Interviewer: The target is a Thermodesulfobacteriota protein containing a pyruvate/ketoisovalerate oxidoreductase catalytic domain: MAEYQDVIMAGFGGQGVMLIGNLLAQAGMEQGLEVSFIPVYGAEMRGGTANCTVVLDSHPIGSPLVREPLSTIVLNEPSLDKFQPRLRAGGVQIVNASLVSQGLLDAGLRSVYIPANDMAHELGNVKLANMVALGAWLKATGALPLRAVQEALRRVVSAHYAKLIPVNAQALEAGYNFA

The starting design is a 68-residue minibinder: EITFIFQASKKGAIFTPKYTEEELEALKKSPLRKEALDTLRFMLNIVETEDLSEEAAEKIKELIKRVE

The predicted pose of the binder on its target:
């Protein structure tokens, strides 16, 4: 379990960026960490974009604002354009290969180029792409155990969607094993 | 862009609004309104279930009412 980790997660509205941010924050709290969660909602004409910043720390968090994140999860090209330039040197980015062309990746950065939508579709629901991406992030960073995040699903998934917890746990594992 | 800061641990929570009235009105008209409400309700549930902070819970409830 890392002493400090941060991540900016970004995508289109409806890609579940806030859900994986909430999940990560919940899992961090259950592991006894201090967490911060900062969602940002853009009012863009094509359904909006969203990003969030999660900080996990074994010590109290002084400033939750992150200018140069240690890691990112970017689910689309606009998010890559916005956040790739901010990624800290030596940091890691999880990039959704299904929606982001490989030629846009900065070769000087560590990238996990994962076809999250395709993998989610093979599991039966493209909406699982957010969980696939988070799973890859867990492997790449070692921030929390995969099982801890899978256990936290019960706290962030509404009762209406409780039957989907097993497949969301599978999506997390699929991303984890890909990375 | 509208945002807010949620900080939490097993010992407590702090909720800090970081938006203008214009940003709030834009969110109310945005296709992201429901996603924001879902997030705020998730935060409120964390704070209330674990009894982390009466002040944080009240701030979250106030924002929910304004976005609804």
């Amino acid at each position: 379990m890392a002493e400090y980790q941060d991540v900016i997660m970004a995508g289109f509205g409806g890609q579940g960026v806030m859900l994986i941010g909430n999940l990560l924050a919940q899992a961090g709290m259950e592991q006894g960490l201090e967490v911060s969660f900062i969602p940002v909602y853009g009012a863009e004409m094509r359904g909006g974009t969203a990003n969030c910043t999660v900080v996990l720390d074994s010590h109290p968090i002084g400033s939750p604002l992150v200018r140069e994140p240690l890691s990112t999860i970017v689910l689309n090209e606009p998010s890559l354009d916005k956040f790739q330039p901010r990624l800290r040197a030596g940091g890691v980015q999880i990039v959704n290969a299904s929606l982001v062309s490989q030629g846009l990746l900065d070769a000087g950065l560590r990238s996990v180029y994962i076809p999250a939508n395709d993998m989610a579709h093979e599991l039966g629901n493209v909406k699982l792409a957010n969980m696939v991406a988070l799973g890859a992030w867990l492997k790449a960073t070692g921030a929390l155990p995969l099982r801890a995040v899978q256990e936290a699903l019960r706290r962030v998934v509404s009762a209406h969607y409780a039957k989907l917890i097993p497949v969301n746990a599978q999506a997390l594992e699929a991303g984890y094993n890909f990375a | 862009e509208i945002t807010f800061i949620f900080q939490a641990s097993k010992k407590g929570a702090i909720f800090t609004p970081k938006y203008t009235e214009e940003e709030l009105e834009a969110l109310k008209k945005s296709p992201l309104r429901k996603e924001a409400l879902d997030t705020l309700r998730f935060m409120l549930n964390i704070v209330e279930t674990e009894d982390l902070s009466e002040e944080a819970a009240e701030k979250i409830k106030e924002l929910i009412k304004r976005v609804e």

Where do they meet?

Designer: The binder's first strand pairs with a target strand through backbone hydrogen bonds to V35, F37 and Y41. The binder's helices cover target F37 and Y41 and reach the target's helical residues N22, Q26 and M29. All structures and outcomes here are computed predictions, not measurements.

Interviewer: How would E1M with L52E change the interaction?

Designer: Both are loop positions. E1 rests on target V40 and forms a salt bridge with K82, while L52 grazes target M29. The pair is predicted to weaken binding. M1 keeps the V40 contact, and E52 finds no steady partner. Losing the salt bridge may contribute.

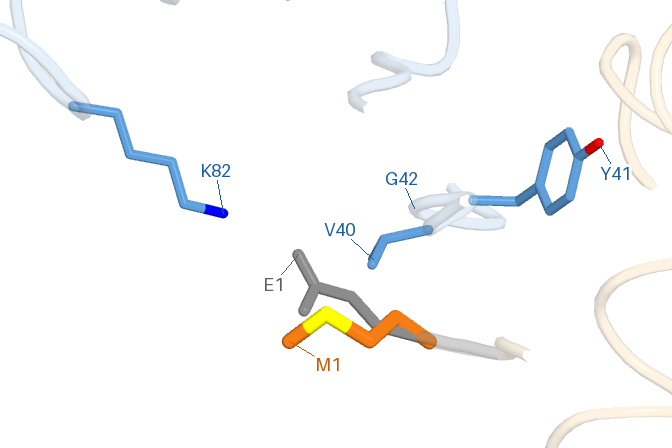
E1M near target V40 and K82, with the old side chain gray, the new one orange and target residues blue. The close-ups each come from a single predicted structure, whose polar contacts are dashed; some don't hold up in repeat predictions, and the text doesn't count them.

Interviewer: Suppose we introduce Q7W and E50Q. What happens to binding?

Designer: Q7, on the strand, brushes target V35, S36, I61 and P64; E50, in the second helix, has no steady contact. Predicted binding decreases. W7 lies against target S36 and P64, and Q50 grazes target M29, so the contacts don't explain the loss.

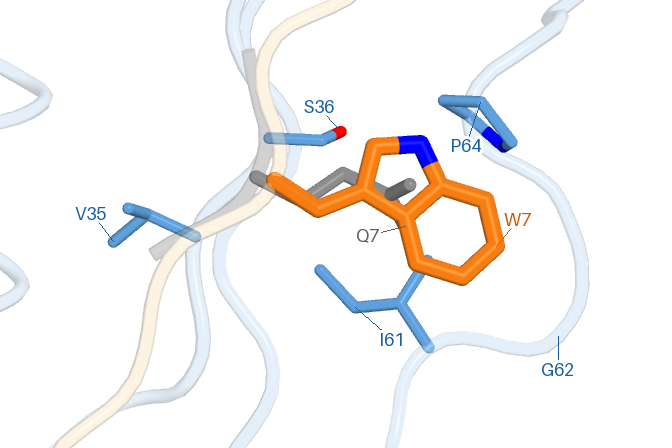
Q7W beside target V35, S36, I61 and P64.

Interviewer: Might the I5R, A36R mutant bind more poorly, or better?

Designer: Strand residue I5 sits against target I38 and P64, and A36, in the second helix, against target Y41. Far poorer binding is expected. No reliable bound arrangement emerges. Long, charged side chains probably suit these nonpolar contacts badly, though either mutation could be responsible.

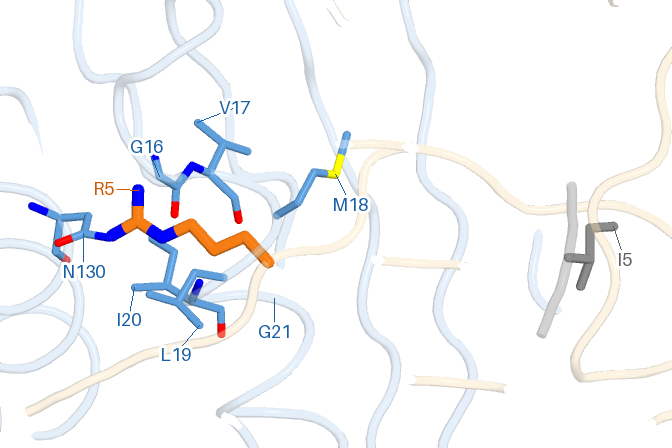
I5R, laid onto the earlier design's pose, with target M18, L19 and N130.

Interviewer: Would I2V with T3I strengthen or loosen the grip?

Designer: On the strand, I2 touches target Y41 and pairs with its backbone. T3 touches target V40 and hydrogen-bonds to the backbone of P39. The predicted grip strengthens greatly, making this the best design so far. V2 keeps only the backbone bond. I3 gives up threonine's hydrogen bond but stays on V40, and binder F4 gains a backbone bond to target P39. Valine and isoleucine both favor strands, so together they may improve the pairing.

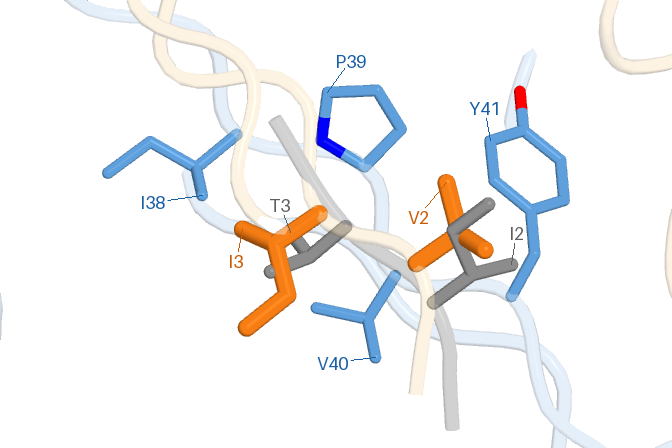
I2V and T3I along target I38, P39, V40 and Y41.

Interviewer: With those carried forward, how does L27F fare?

Designer: L27, in the first helix, leans on target Y41. The mutant is predicted to fare worse. F27 still meets Y41, so the cause is unclear; perhaps the rigid ring fits less comfortably.

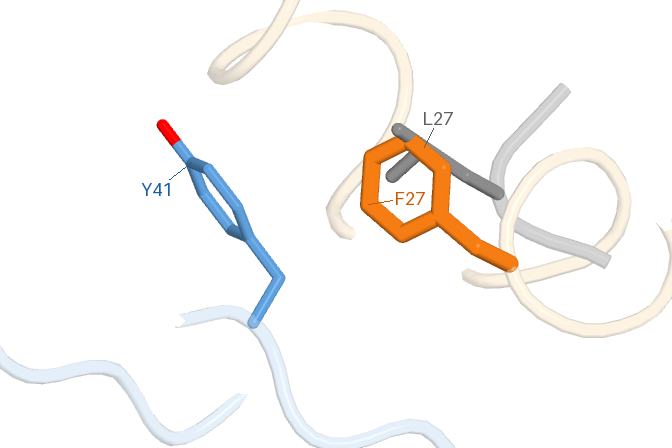
L27F beside target Y41.

Interviewer: How would Q7N with K34E change the interaction?

Designer: Q7 now rests on target P64, while K34, in the second helix, has no lasting contact. Modelled binding weakens sharply. The shorter N7 only skims target E34, V35 and S36, and the new glutamate finds no partner. Lost reach or the charge reversal could matter.

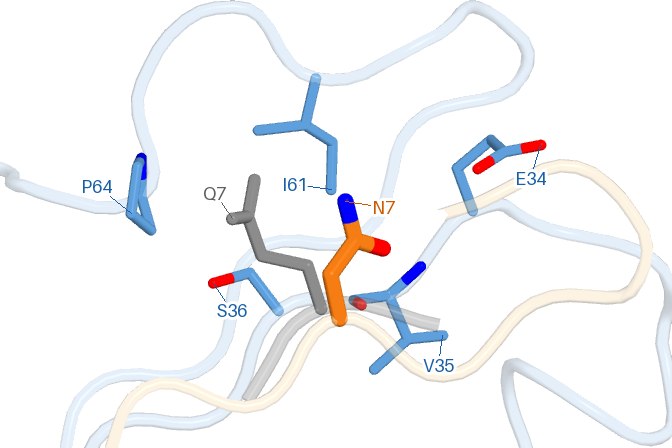
Q7N near target E34, V35, S36 and P64.

Interviewer: What happens to binding with F6Y and S9H?

Designer: Both lie on the strand. F6 contacts target F37 through backbone and side chain, and S9 hydrogen-bonds to target E34. Predicted binding decreases steeply. Y6 keeps both contacts, while H9 touches E34 without the hydrogen bond. That loss may hurt, as may a hydroxyl in nonpolar surroundings.

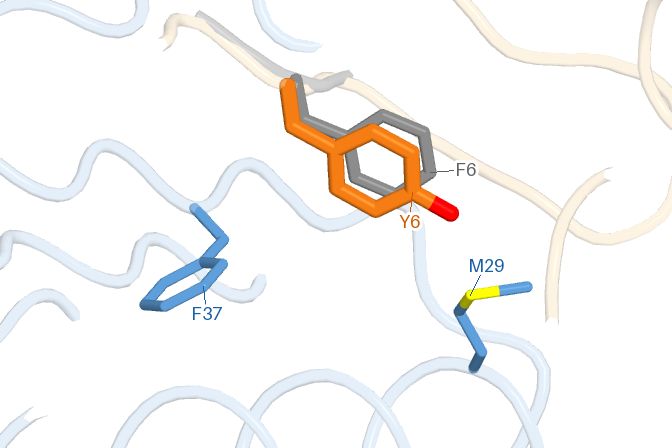
F6Y with target M29 and F37.

Interviewer: Might F6Y bind better or more poorly when paired with L27V?

Designer: The original residues lie on target F37 and Y41, respectively. Far poorer binding is expected. Y6 again holds F37, but V27 hardly reaches Y41, and binder A8 loses target M29. Two large losses make tyrosine suspect, though neither mutant isolates it.

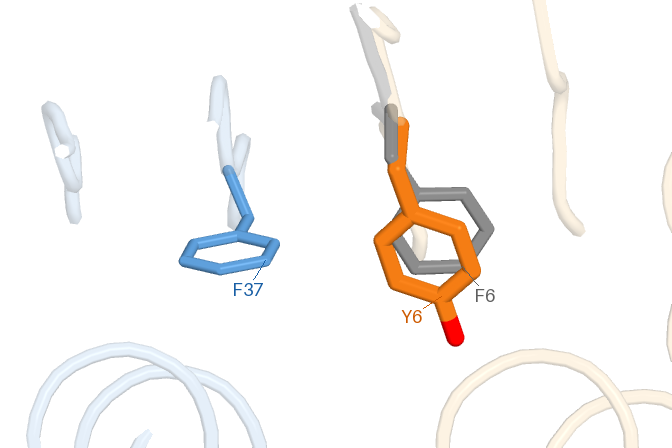
F6Y beside target F37.

Interviewer: Would E1G with A8L loosen or strengthen the grip?

Designer: E1 touches target V40. A8, on the strand, touches target M29 and pairs with the backbone of V35. The computed grip strengthens, and both mutations join the best design so far. G1's backbone hydrogen-bonds to target E44, while L8 keeps alanine's contacts. Glycine may free the chain end, and leucine may cover M29 more fully; their shares can't be separated.

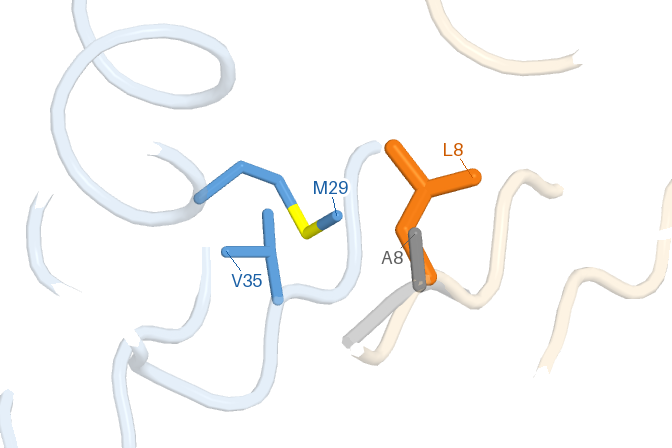
A8L with target M29 and V35.

Interviewer: How does M43Y with L52M fare against that design?

Designer: M43, in the second helix, sits on target F37, and L52 grazes target M29. It fares about equally in the prediction, so neither mutation is kept. Y43 adds a hydrogen bond to target N22, and M52 has no steady contact. Binder T39 and I46 lose packing, possibly offsetting the gain.

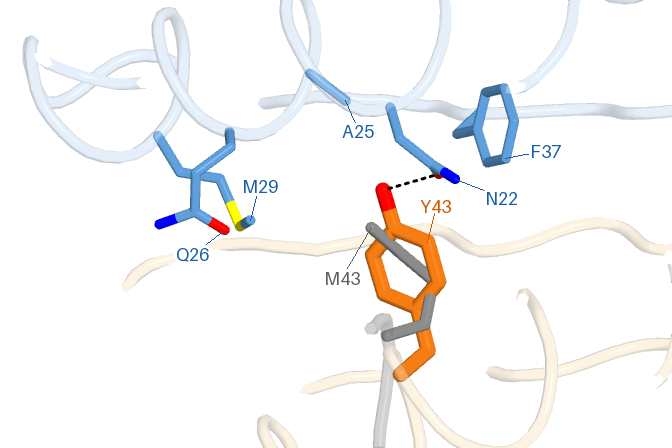
M43Y among target N22, Q26 and F37.

Interviewer: How would F6R with S9R change the interaction?

Designer: F6 now covers target F37 and P39, while S9 only brushes target M29 and E34. The pair would weaken predicted binding greatly. The binder can't be placed with confidence. A charge at the nonpolar position 6 is a plausible cause, although R9 may contribute.

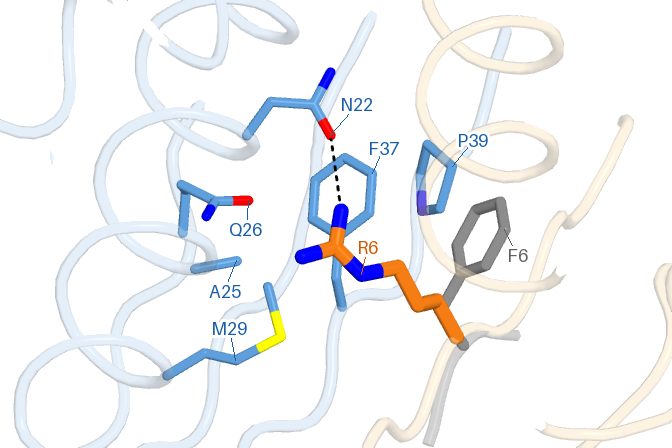
F6R with target M29, F37 and P39.

Interviewer: Suppose we introduce I46L alone. What happens?

Designer: I46, in the second helix, meets target Q26 and M29. Predicted binding increases, giving a new best design so far. L46 keeps Q26 but leaves M29, and binder L8 gains packing against target V35. Leucine's shape and greater liking for helices may help this end of the interface settle.

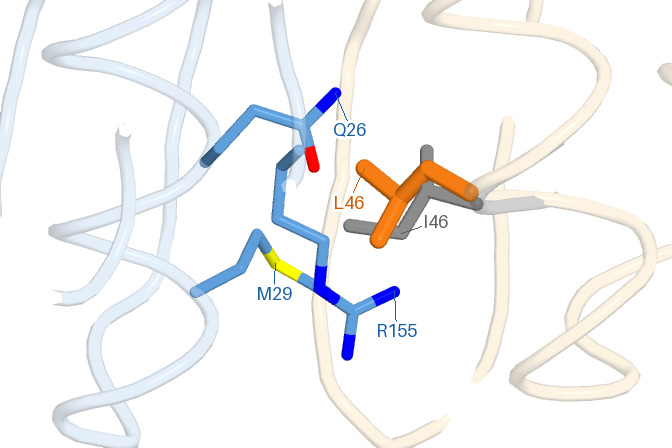
I46L near target Q26, M29 and R155.

Interviewer: On that background, might E35R with E50Q bind more poorly, or better?

Designer: In the second helix, E35 hydrogen-bonds to the backbone of target G14, and E50 grazes target R155. Much poorer binding is expected. R35 merely skims target G14 and Y41, Q50 skims target Q26 and M29, and binder G1 loses its bond to target E44. Arginine's side chain can't replace glutamate as a hydrogen-bond acceptor, but E50Q appears in an earlier losing mutant too and may share the blame.

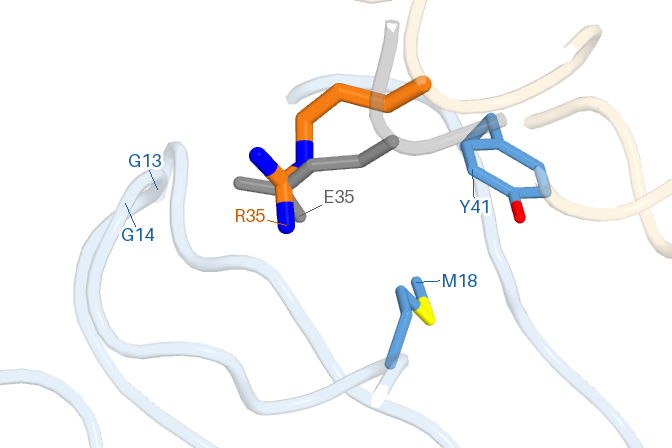
E35R near target G13, G14, M18 and Y41.

Interviewer: Would F6I strengthen or loosen the grip?

Designer: F6 still pairs with target F37 and lies across F37 and P39. The modelled grip weakens. I6 retains F37 but loses P39, and binder F42 and M43 also shed contacts. Taken with the tyrosine and arginine mutants, this suggests a preference for a broad, wholly nonpolar ring.

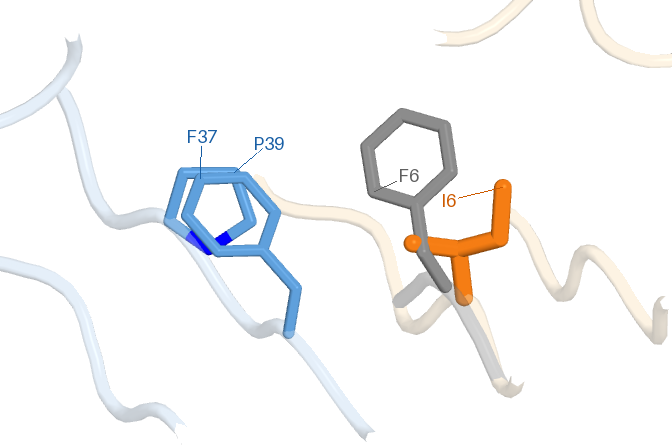
F6I beside target F37 and P39.

Interviewer: How does F4Y fare against the best design so far?

Designer: Strand residue F4 pairs with the backbone of target P39 and nestles against P39 and Y41. The mutant is predicted to fare worse. Y4 contacts target F37 and P39 instead, binder V2 loses its backbone bond, and binder I3 leaves target V40. Accommodating the hydroxyl seems to shift the strand.

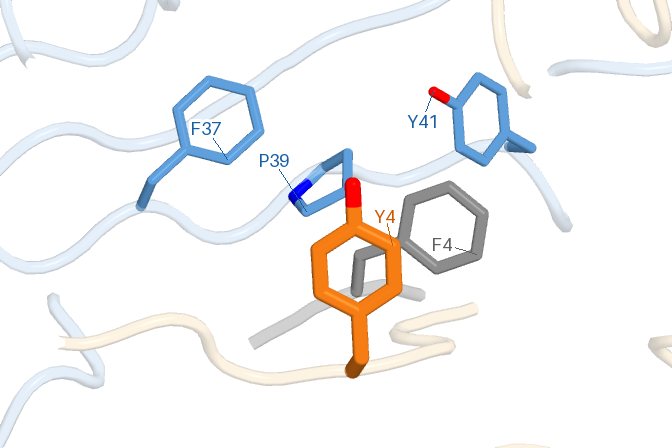
F4Y among target F37, P39 and Y41.

Interviewer: How would L32N change the interaction?

Designer: L32, early in the second helix, touches target Y41 and loop residues A43 and G48. The mutation is expected to weaken binding. N32 keeps only Y41, and binder A26 and L27 also lose the loop. A small polar side chain probably supports that loop less well.

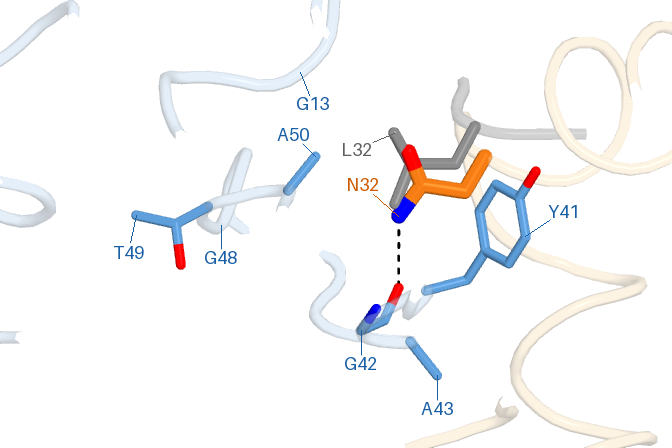
L32N near target Y41, A43 and G48.

Interviewer: Which design ranks highest overall?

Designer: The one carrying E1G, I2V, T3I, A8L and I46L, which has a confidently modelled interface and is predicted to bind far better than the start: GVIFIFQLSKKGAIFTPKYTEEELEALKKSPLRKEALDTLRFMLNLVETEDLSEEAAEKIKELIKRVE

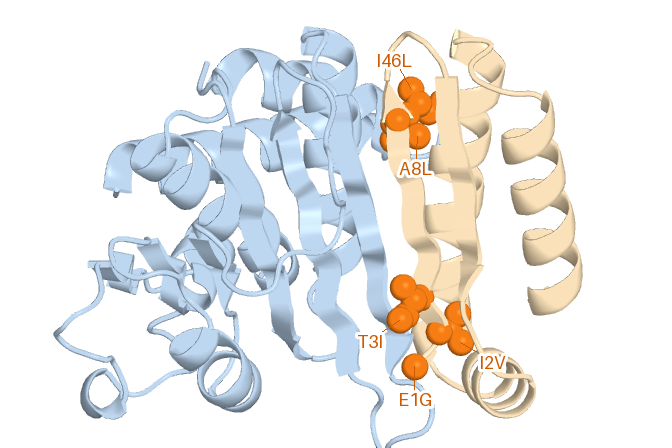
The final complex, with the target pale blue, the binder pale orange and side chains that differ from the start as orange spheres.

Interviewer: What does this target want from a binder?

Designer: The predictions favor a strand whose positions 2, 4, 6 and 8 pair with the backbone of target Y41, P39, F37 and V35. Its side chains are mostly nonpolar: phenylalanine at 4 and 6, valine at 2, isoleucine at 3 and 5, and leucine at 8, though only the phenylalanines are examined singly. In the helices, they favor leucine at 27 and 32 around target Y41, and at 46 against target Q26. Paired mutations give more tentative support to glycine at 1, glutamine at 7, glutamate at 35 and alanine at 36.

They disfavor hydroxyls on the strand's rings, a bulky ring at 27, asparagine at 32 and probably arginine at the nonpolar contacts. An extra contact alone doesn't ensure better predicted binding, so check that the strand pairing and neighboring packing survive.